Reading an antibody interface with a repressor protein, edit by edit

The target is a repressor protein, or possibly one domain of it. The site considered here spans helices and loops, mixing hydrophobic side chains with polar and charged ones.

Target sequence: MKLNTEKIRELRLSKGFTQIEVAETIGYTNRNSYSQVETGKREPNLHRLSLLANLYEVTIDELMK

The binder is an antibody Fv of 232 residues, starting from this sequence: VH: EVQLVQSGAEVKKPGESLKISCKGSGYTSRFYWIGWVRQMPGKGLEWMGIIYPADGSIRYSPSFQGQVTISADKSITTAYLQWSSLKASDTAMYYCARLSFVSGELFIYWGQGTLVTVSS VL: DIVMTQTPLSSPVTLGQPASISCRSSQSLLDEDGESYLSWLQQRPGQPPRLLIYKASNRASGVPDRFSGSGAGTDFTLKISRVEAEDVGVYYCMQGVELILTFGGGTKVEIK

This is the structural model for those sequences.
């Protein structure tokens, strides 16, 4: 039950979003917090995960391994 | 105001199937999760699993994986918990709970509970 | 899974005296905002649980100020400053940080 960090990065790039834009959208105040999600150093909470799935137009399951 | 209304009490025999429901109302956001919680007689609370009704994604607690099915309908206002073959050890109170966030604050709202009794 | 350990299992108290309940998590419950995502629930006899405290120290709406939560990271405390008859019940800590949610084992508060 882990984030698929490679898929998450690919989704961001395919949508044309910057890491800053995604961080702000899912409620992070530190722009590096989202960068750490993509490297696997940080996992978003339930709320941020739901916002990320909505932003990328995928299901929660699609963000997970 | 958020409300969760569960289906009524059930008396069943071992081997029978059962599907119980949790209907929500008063929602102001679609960013919420519905969880199911078991409480065996005289025992504590156990998370069975959660569902994200907006897309149907489900996560089961390990001890409940393969034991029950959690689902939600297309309107995303009703969640379900079901067994294909009940056991006497399934006798318990079952609660649904809504986990939602308002301005980053976690709020949890509970249904009234559904008593399931499984006996010969 | 994050394991939540509560102590004591039972807390008989004299009416009007304080009660204190501990909860320890196997992993930190801190998020990037510096808050610990730990909830306290109250279950009165015959009733569903209700949210008492969220984010370790914030009282939910309608909860009397004799209830207070404290702690951060892995160690948390719920205090009742003066126990009243209506406070009888079982108290649970809960973490909602991971997709696999967990409760503490519960602490029964009763009047002796």
């Amino acid at each position: 039950m882990k984030l698929n960090t490679e898929k998450i990065r690919e989704l961001r790039l395919s949508k044309g979003f910057t890491q800053i834009e995604v961080a702000e959208t899912i409620g992070y105040t530190n722009r590096n917090s989202y960068s750490q999600v993509e490297t696997g150093k940080r996992e978003p909470n339930l709320h941020r995960l739901s916002l990320l799935a909505n932003l990328y137009e995928v299901t929660i399951d699609e963000l997970m391994k | 105001e958020v409300q969760l209304v569960q289906s009524g009490a059930e008396v069943k025999k071992p081997g029978e199937s059962l599907k119980i429901s949790c209907k929500g109302s008063g929602y102001t956001s679609r960013f919420y999760w519905i969880g199911w919680v078991r409480q065996m007689p005289g025992k504590g609370l156990e998370w069975m699993g959660i569902i994200y009704p907006a897309d149907g994604s489900i996560r089961y607690s390990p001890s409940f994986q393969g034991q029950v099915t959690i689902s939600a309908d297309k309107s995303i206002t009703t969640a379900y918990l079901q067994w294909s073959s009940l056991k006497a050890s399934d006798t318990a109170m079952y609660y649904c709970a809504r986990l939602s966030f308002v301005s980053g604050e976690l709020f949890i709202y509970w249904g009234q509970g559904t008593l399931v009794t499984v006996s010969s | 899974d994050i394991v939540m350990t509560q102590t004591p299992l039972s807390s008989p108290v004299t009416l009007g005296q304080p009660a204190s309940i501990s909860c320890r998590s196997s992993q930190s419950l801190l998020d990037e905002d510096g808050e610990s995502y730990l909830s306290w629930l109250q279950q009165r006899p015959g009733q569903p649980p209700r949210l008492l405290i969220y984010k370790a120290s914030n009282r939910a709406s309608g909860v009397p100020d004799r209830f207070s939560g404290s702690g951060a990271g892995t160690d948390f405390t719920l205090k009742i400053s003066r126990v009243e008859a209506e406070d009888v019940g079982v108290y649970y800590c809960m973490q909602g940080v991971e997709l696999i949610l967990t409760f503490g084992g519960g602490t029964k508060v009763e009047i002796k």

All structures and binding effects described here are computed, and none has been measured in a laboratory. Binder residues are marked VH or VL, and numbering runs sequentially along each chain rather than following an antibody scheme. Each trial edits the running best, initially the starting design, and is compared with it.

Trial 1 combines VH L99N + VH F101K + VL G96Y + VL L99G. VH F101 rests against target L46 and H47, and VL L99 against target L46 and L49, while the other two only graze L46. Note on this set: predicted binding goes down. The variant cannot be placed reliably on the target. Stripping hydrophobic side chains from around target L46 is a plausible cause, though no single edit can be blamed.

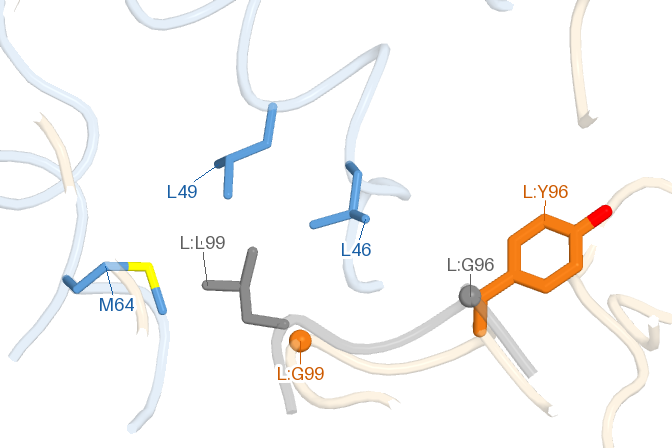
VL L99G and VL G96Y are overlaid on the earlier pose near target L46, L49 and M64, with old side chains gray, new ones orange and target residues blue. Dashes in these pictures mark polar contacts in a single prediction; a bond that most other predictions lack is treated as absent in the text.

Trial 2 makes VL Y37W + VL E98R. The tyrosine, in CDR-L1, brushes target N45, and the glutamate, in CDR-L3, brushes target L46. I'd call this pair a predicted loser for binding. No dependable binding arrangement emerges, so contacts cannot tell us whether the larger ring or the reversed charge is responsible.

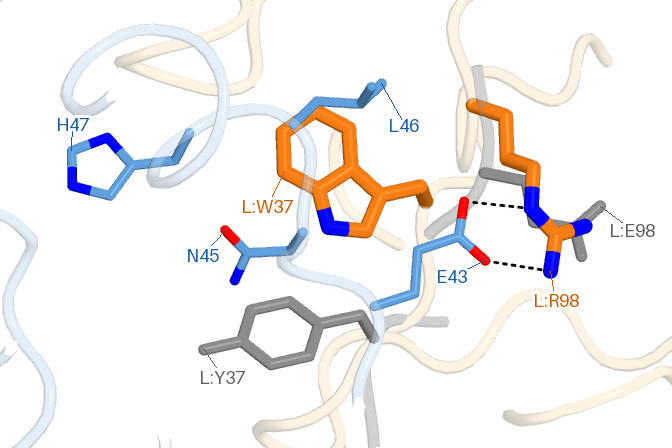
VL E98R and VL Y37W are shown with target E43, N45, L46 and H47.

Trial 3 makes VH D55I in CDR-H2. The aspartate lies against target T59 and hydrogen bonds to the backbone of target I60. The predicted effect is unfavorable for binding, and the variant's position on the target is uncertain. Isoleucine's side chain cannot accept a hydrogen bond, so the edit probably removes a useful anchor.

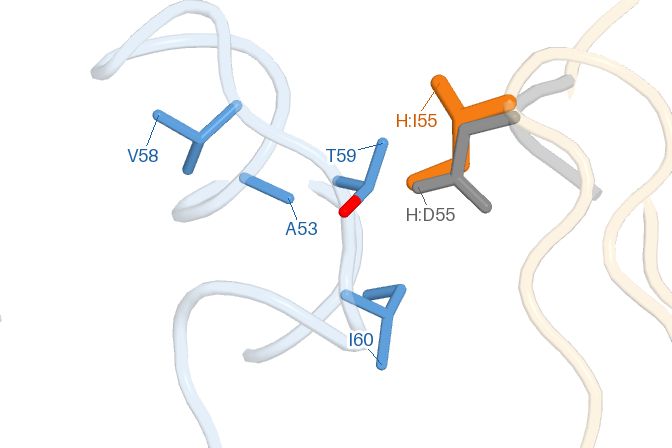
VH D55I is overlaid on the earlier pose beside target A53, V58, T59 and I60.

Trial 4 makes VH Y52S in the same loop, where the tyrosine presses against target S50 and I60. Note on VH Y52S: computed binding falls. There is no trustworthy complex to inspect. Serine keeps a hydroxyl but gives up the ring, which suggests that the reach and broad surface of tyrosine matter here.

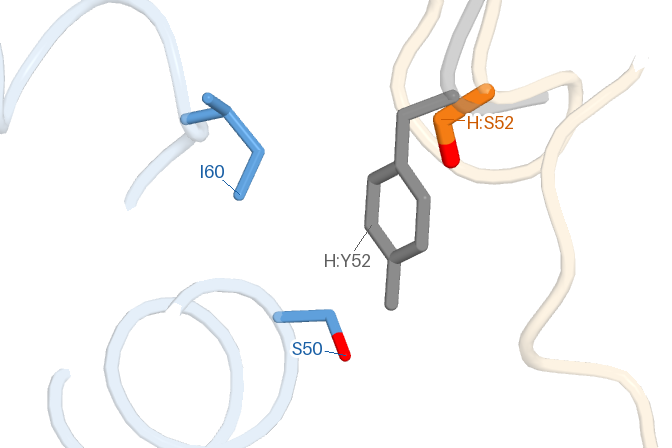
VH Y52S is overlaid on the earlier pose beside target S50 and I60.

Trial 5 makes VH F101W + VL G96D. The phenylalanine, in CDR-H3, contacts target L46 and H47, while the glycine, in CDR-L3, scarcely reaches L46. I'd call this pair a winner for predicted binding, and both edits are carried forward. VH W101 keeps the same partners, and VL D96 grazes target N45. Elsewhere, VL D33 gains a salt bridge to target R48 and VL L101 settles against target L46. The larger ring may cover the hydrophobic surface better, but neither edit is tested alone.

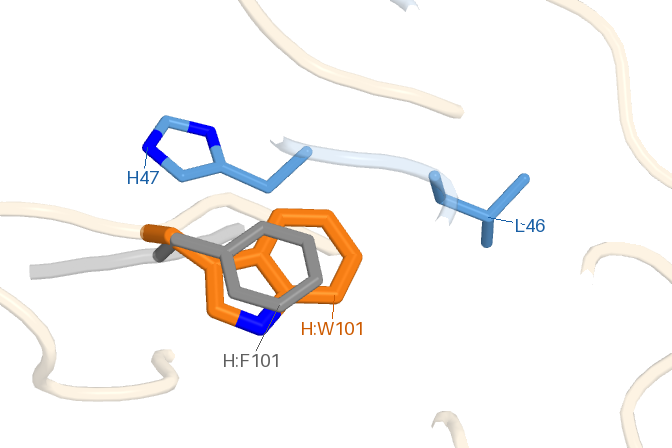
VH F101W is shown with target L46 and H47.

Trial 6 makes VL E32D + VL D96F. The glutamate, in CDR-L1, contacts target Y28, T29, S33 and R42, with hydrogen bonds to T29. The aspartate only skims target N45. The computed effect is strongly unfavorable, and no reliable pose results. A shorter acid at VL 32 may fall short of its partners, or a phenyl ring at VL 96 may crowd the interface.

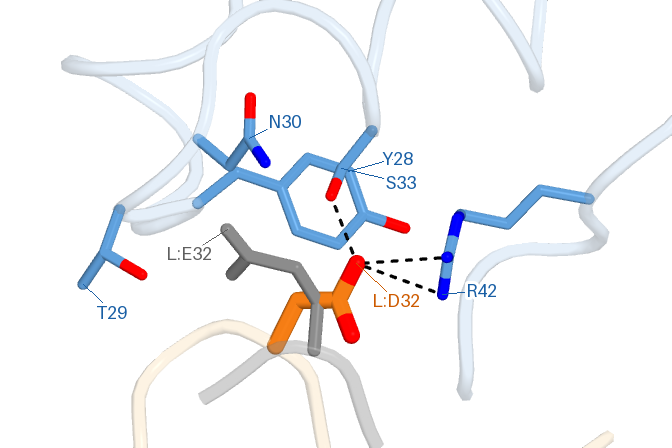
VL E32D is shown with target Y28, T29, N30, S33 and R42.

Trial 7 makes VH Y52V + VH R59N. The tyrosine covers target S50 and I60, while the arginine forms a salt bridge with target D61 and touches target M64. Note on this pair: predicted binding drops sharply. The binding geometry is unresolved. Losing the ring probably hurts, as in trial 4, and losing the charge pair may add to the cost.

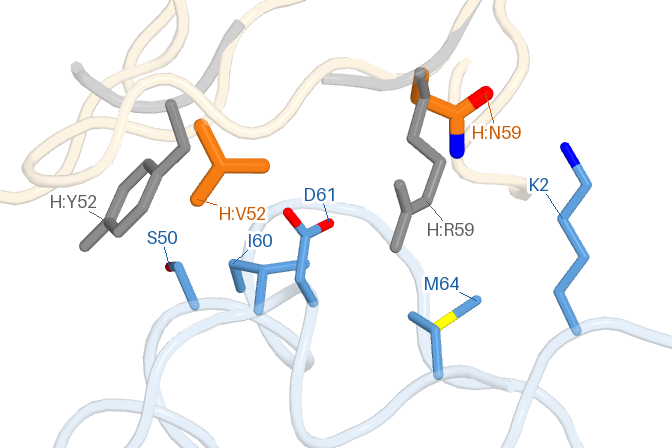
VH Y52V and VH R59N are overlaid on the earlier pose near target S50, I60, D61 and M64.

Trial 8 makes VH F31D in CDR-H1, where the phenylalanine leans on target N54. I'd call VH F31D a big winner for predicted binding, and it joins the running best. The aspartate hydrogen bonds to target S50. With serine and asparagine as its neighbors on the target, this position likely suits a polar side chain better than a hydrophobic ring. The gain could come from the new bond, from removing the ring, or from both.

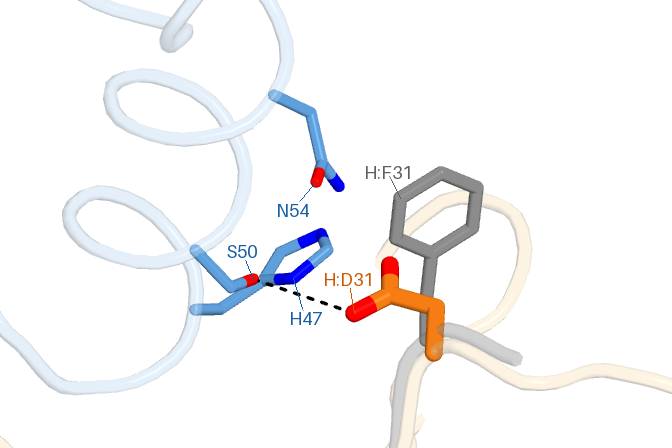
VH F31D is shown with target H47, S50 and N54.

Trial 9 makes VL L99T in CDR-L3. The leucine now touches target E43, N45, L46, L49 and M64. The predicted effect is favorable, and the edit is kept. Threonine retains only target N45 and L46, and VH R59 loses its contact with target M64. However, VL E98 no longer sits close to the like-charged target E43. Relief of that repulsion may outweigh the lost packing, so a design with fewer contacts can still rank higher.

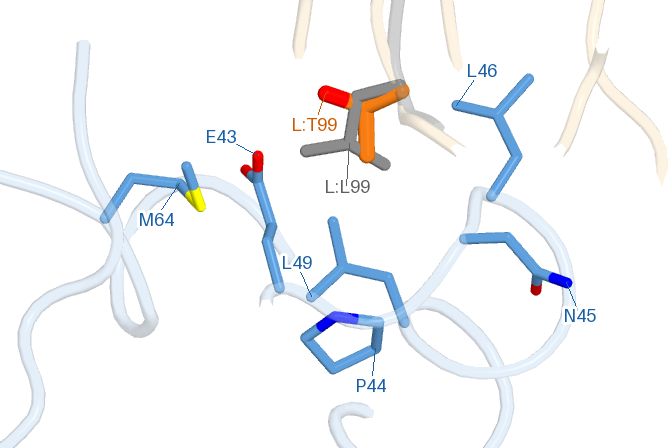
VL L99T is shown with target E43, P44, N45, L46, L49 and M64.

Trial 10 makes VH D55S + VL D33Y. The VH aspartate meets target T59 and bonds to the backbone of target I60, while the VL aspartate pairs with target R48. Note on these edits: modelled binding goes down steeply. The variant has no convincing placement. Removing two acidic anchors at once is the likely cause, though their shares cannot be separated.

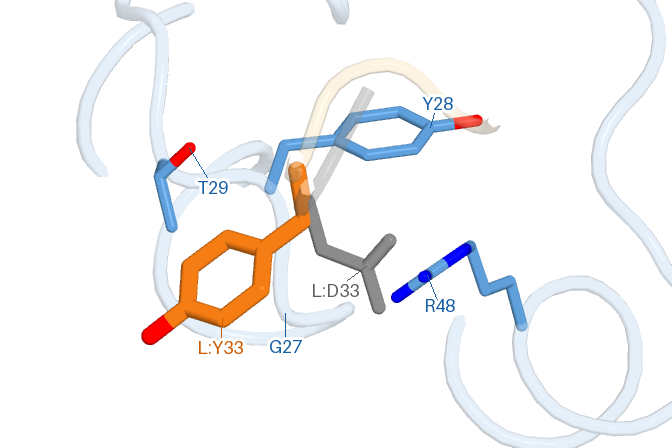
VL D33Y is overlaid on the earlier pose near target G27, Y28, T29 and R48.

Trial 11 makes VH I50Y in CDR-H2, where the isoleucine sits against target L46. I'd call VH I50Y a heavy loser for predicted binding. Tyrosine still touches L46, and new hydrogen bonds link VH W33, VL D96 and VL T99 to the target. Yet VL T99 stops packing against target N45 and L46. The bulky ring may distort a close fit in a way that extra hydrogen bonds cannot repay.

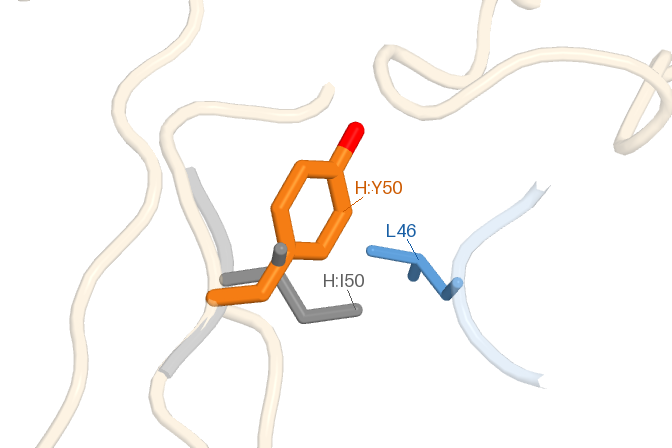
VH I50Y is shown with target L46.

Trial 12 combines VH Y52R + VL L30G + VL E32T + VL T99H. VH Y52 contacts target S50 and I60, and VL L30 has no steady partner. VL E32 meets target Y28 and bonds to target S33, while VL T99 touches target N45 and L46. The predicted effect is very unfavorable. VH R52 keeps the tyrosine's partners and hydrogen bonds to target S50 and N54, VL T32 touches target R42, and VL H99 meets target L46 and L49. VH W33 gains a bond to target S50 as VH D31 loses its own. These mixed changes do not clearly explain so large a loss.

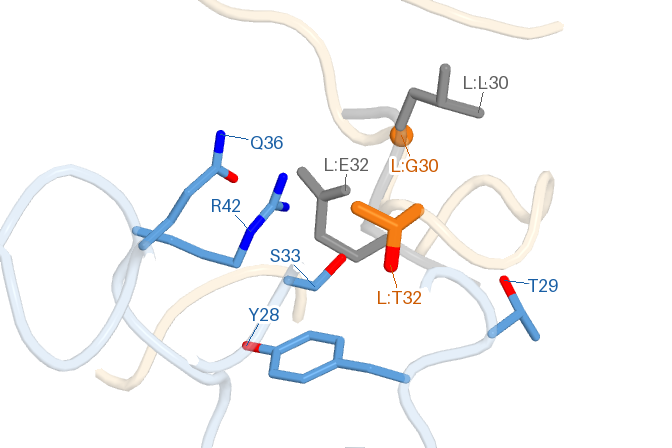
VL E32T and VL L30G are shown with target Y28, T29, S33, Q36 and R42.

Trial 13 makes VH I50T, again replacing the isoleucine beside target L46. Note on VH I50T: predicted binding goes down. Threonine hardly reaches L46. Together with trial 11, this suggests a space suited to a medium hydrophobic side chain, with threonine too small or polar and tyrosine too large.

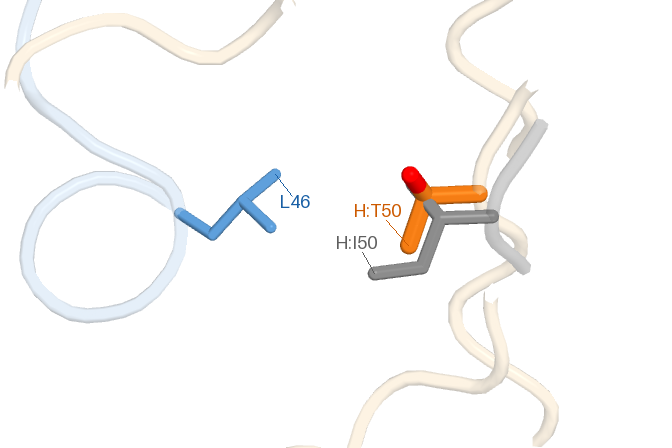
VH I50T is shown with target L46.

Trial 14 makes VH D31K + VH S57L. The aspartate bonds to target S50. The serine, in CDR-H2, nestles against target I60 and D61, hydrogen bonding to both the backbone and side chain of D61. I'd call this pair a predicted loser by a wide margin. VH K31 only brushes target N54, and VH L57 contacts target I60 and M64. Both positions lose their hydrogen bonds, which the new hydrophobic contact apparently cannot replace.

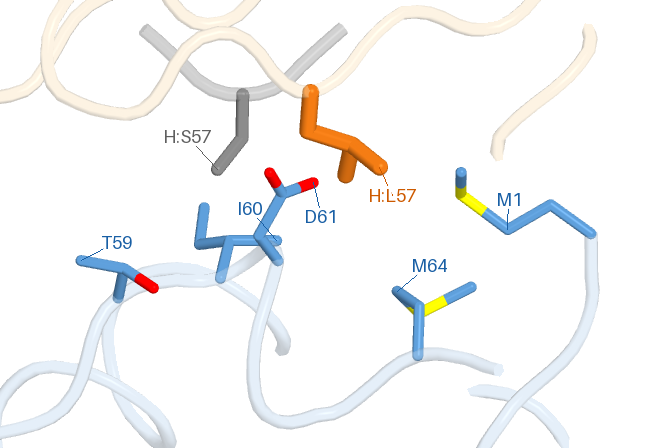
VH S57L is shown with target M1, T59, I60, D61 and M64.

Trial 15 combines VH D31K + VH I58A + VL E32L + VL E98I. VH D31 bonds to target S50, and VH I58 grazes target D61. VL E32 touches target Y28 and bonds to target S33, while VL E98 skims target N45. The computed effect is favorable, and all four edits are carried forward.

VL L32 lies against target Y28, S33, Q36 and R42, and VL I98 against target E43. Nearby, the VL L30 backbone gains a hydrogen bond to target R42, and VL D31 gains one to target Y28. VH K31 has no steady contact, and VH A58 lightly touches target M1 and D61. Even charged and polar residues offer carbon surfaces to pack against, so a better VL fit may offset the lost bond to S50, although no edit is isolated. Because VH D31K is tolerated here, VH S57L becomes the likelier cause of the loss in trial 14.

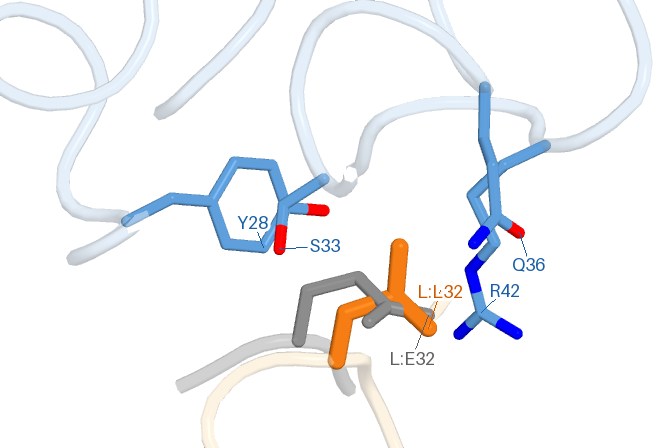
VL E32L is shown with target Y28, S33, Q36 and R42.

Trial 16 makes VL I100K in CDR-L3, where the isoleucine only just reaches target E43. Note on VL I100K: predicted binding stays about level, and the running best is unchanged. Lysine also merely grazes E43, and contacts gained elsewhere, including a hydrogen bond from VH Y52 to target N54, bring no clear benefit. The position is probably too peripheral for an opposite charge to help.

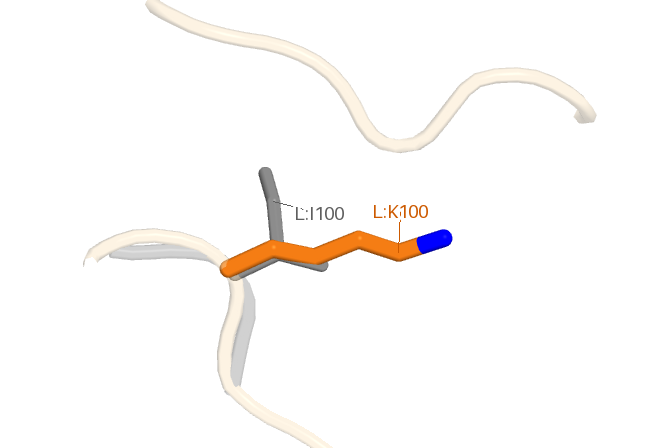
VL I100K is shown, with no target residue close enough to be drawn.

Trial 17 makes VH W33S + VH D55E. The tryptophan, in CDR-H1, spans target L46, S50 and I60, and the aspartate meets target T59 and bonds to the I60 backbone. I'd call this pair a major loser for predicted binding. The complex cannot be modelled with confidence. Serine offers little of tryptophan's surface, and glutamate may be too long for the backbone bond, so either edit could contribute.

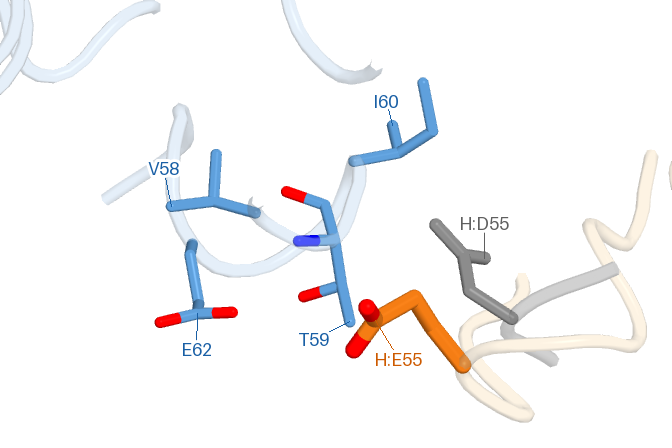
VH D55E is overlaid on the earlier pose near target V58, T59, I60 and E62.

Trial 18 makes VL Y37S in CDR-L1, where the tyrosine now hydrogen bonds to target R48. The predicted effect is unfavorable. Serine makes no lasting target contact. VL L32 and VL D33 pick up contacts, but VL D31 loses its hold on target Y28 and its salt bridge to target R42. The tyrosine may therefore both engage the target and help position its own loop.

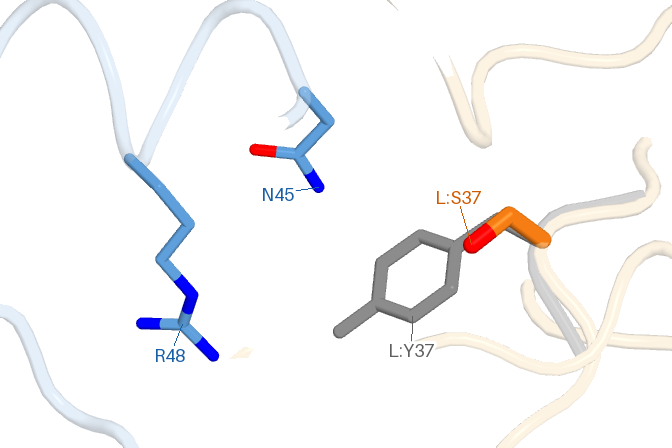
VL Y37S is shown with target N45 and R48.

The overall best is the design from trial 15, which ranks far above the start in predicted binding and has a confidently modelled interface. Relative to the start, it carries VH F31K + VH I58A + VH F101W + VL E32L + VL G96D + VL E98I + VL L99T.

Final sequence: VH: EVQLVQSGAEVKKPGESLKISCKGSGYTSRKYWIGWVRQMPGKGLEWMGIIYPADGSARYSPSFQGQVTISADKSITTAYLQWSSLKASDTAMYYCARLSWVSGELFIYWGQGTLVTVSS VL: DIVMTQTPLSSPVTLGQPASISCRSSQSLLDLDGESYLSWLQQRPGQPPRLLIYKASNRASGVPDRFSGSGAGTDFTLKISRVEAEDVGVYYCMQDVITILTFGGGTKVEIK

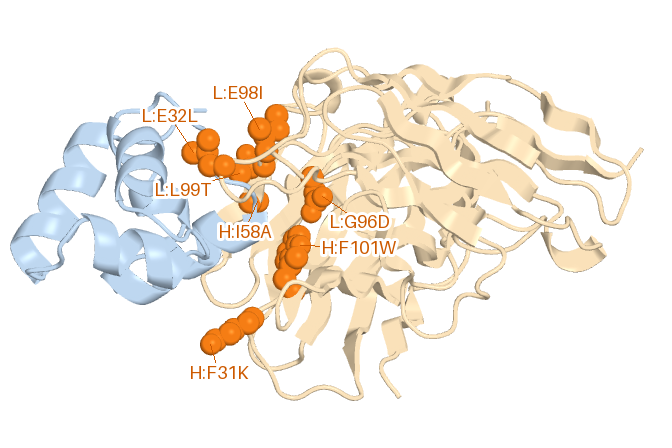
The whole final complex is shown with the target pale blue, the binder pale orange and the side chains that differ from the start as orange spheres.

Against this target, the predictions favor a closely fitted, largely hydrophobic cover over target L46 and I60. That means large aromatic side chains at VH W33, VH Y52 and VH W101, with a medium aliphatic one at VH I50. VL L101 and VL T99 complete the packing around L46, and at VL 99 the smaller threonine is preferred to leucine.

Around that core, they favor well-placed polar groups. The short side chains of VH D55 and VH S57 hydrogen bond to target I60 and D61. The acids VL D31 and VL D33, helped by VL Y37, engage the basic patch of target R42 and R48. Aliphatic residues at VL 32 and VL 98 fit well as part of a combination, and VH 31 appears better polar than aromatic.

The predictions argue against shrinking the central aromatics, putting a bulky or small polar residue at VH 50, and removing the polar anchors. An acid close to target E43 is probably also best avoided. Added hydrogen bonds are not expected to be enough if they come at the cost of the fit around target L46.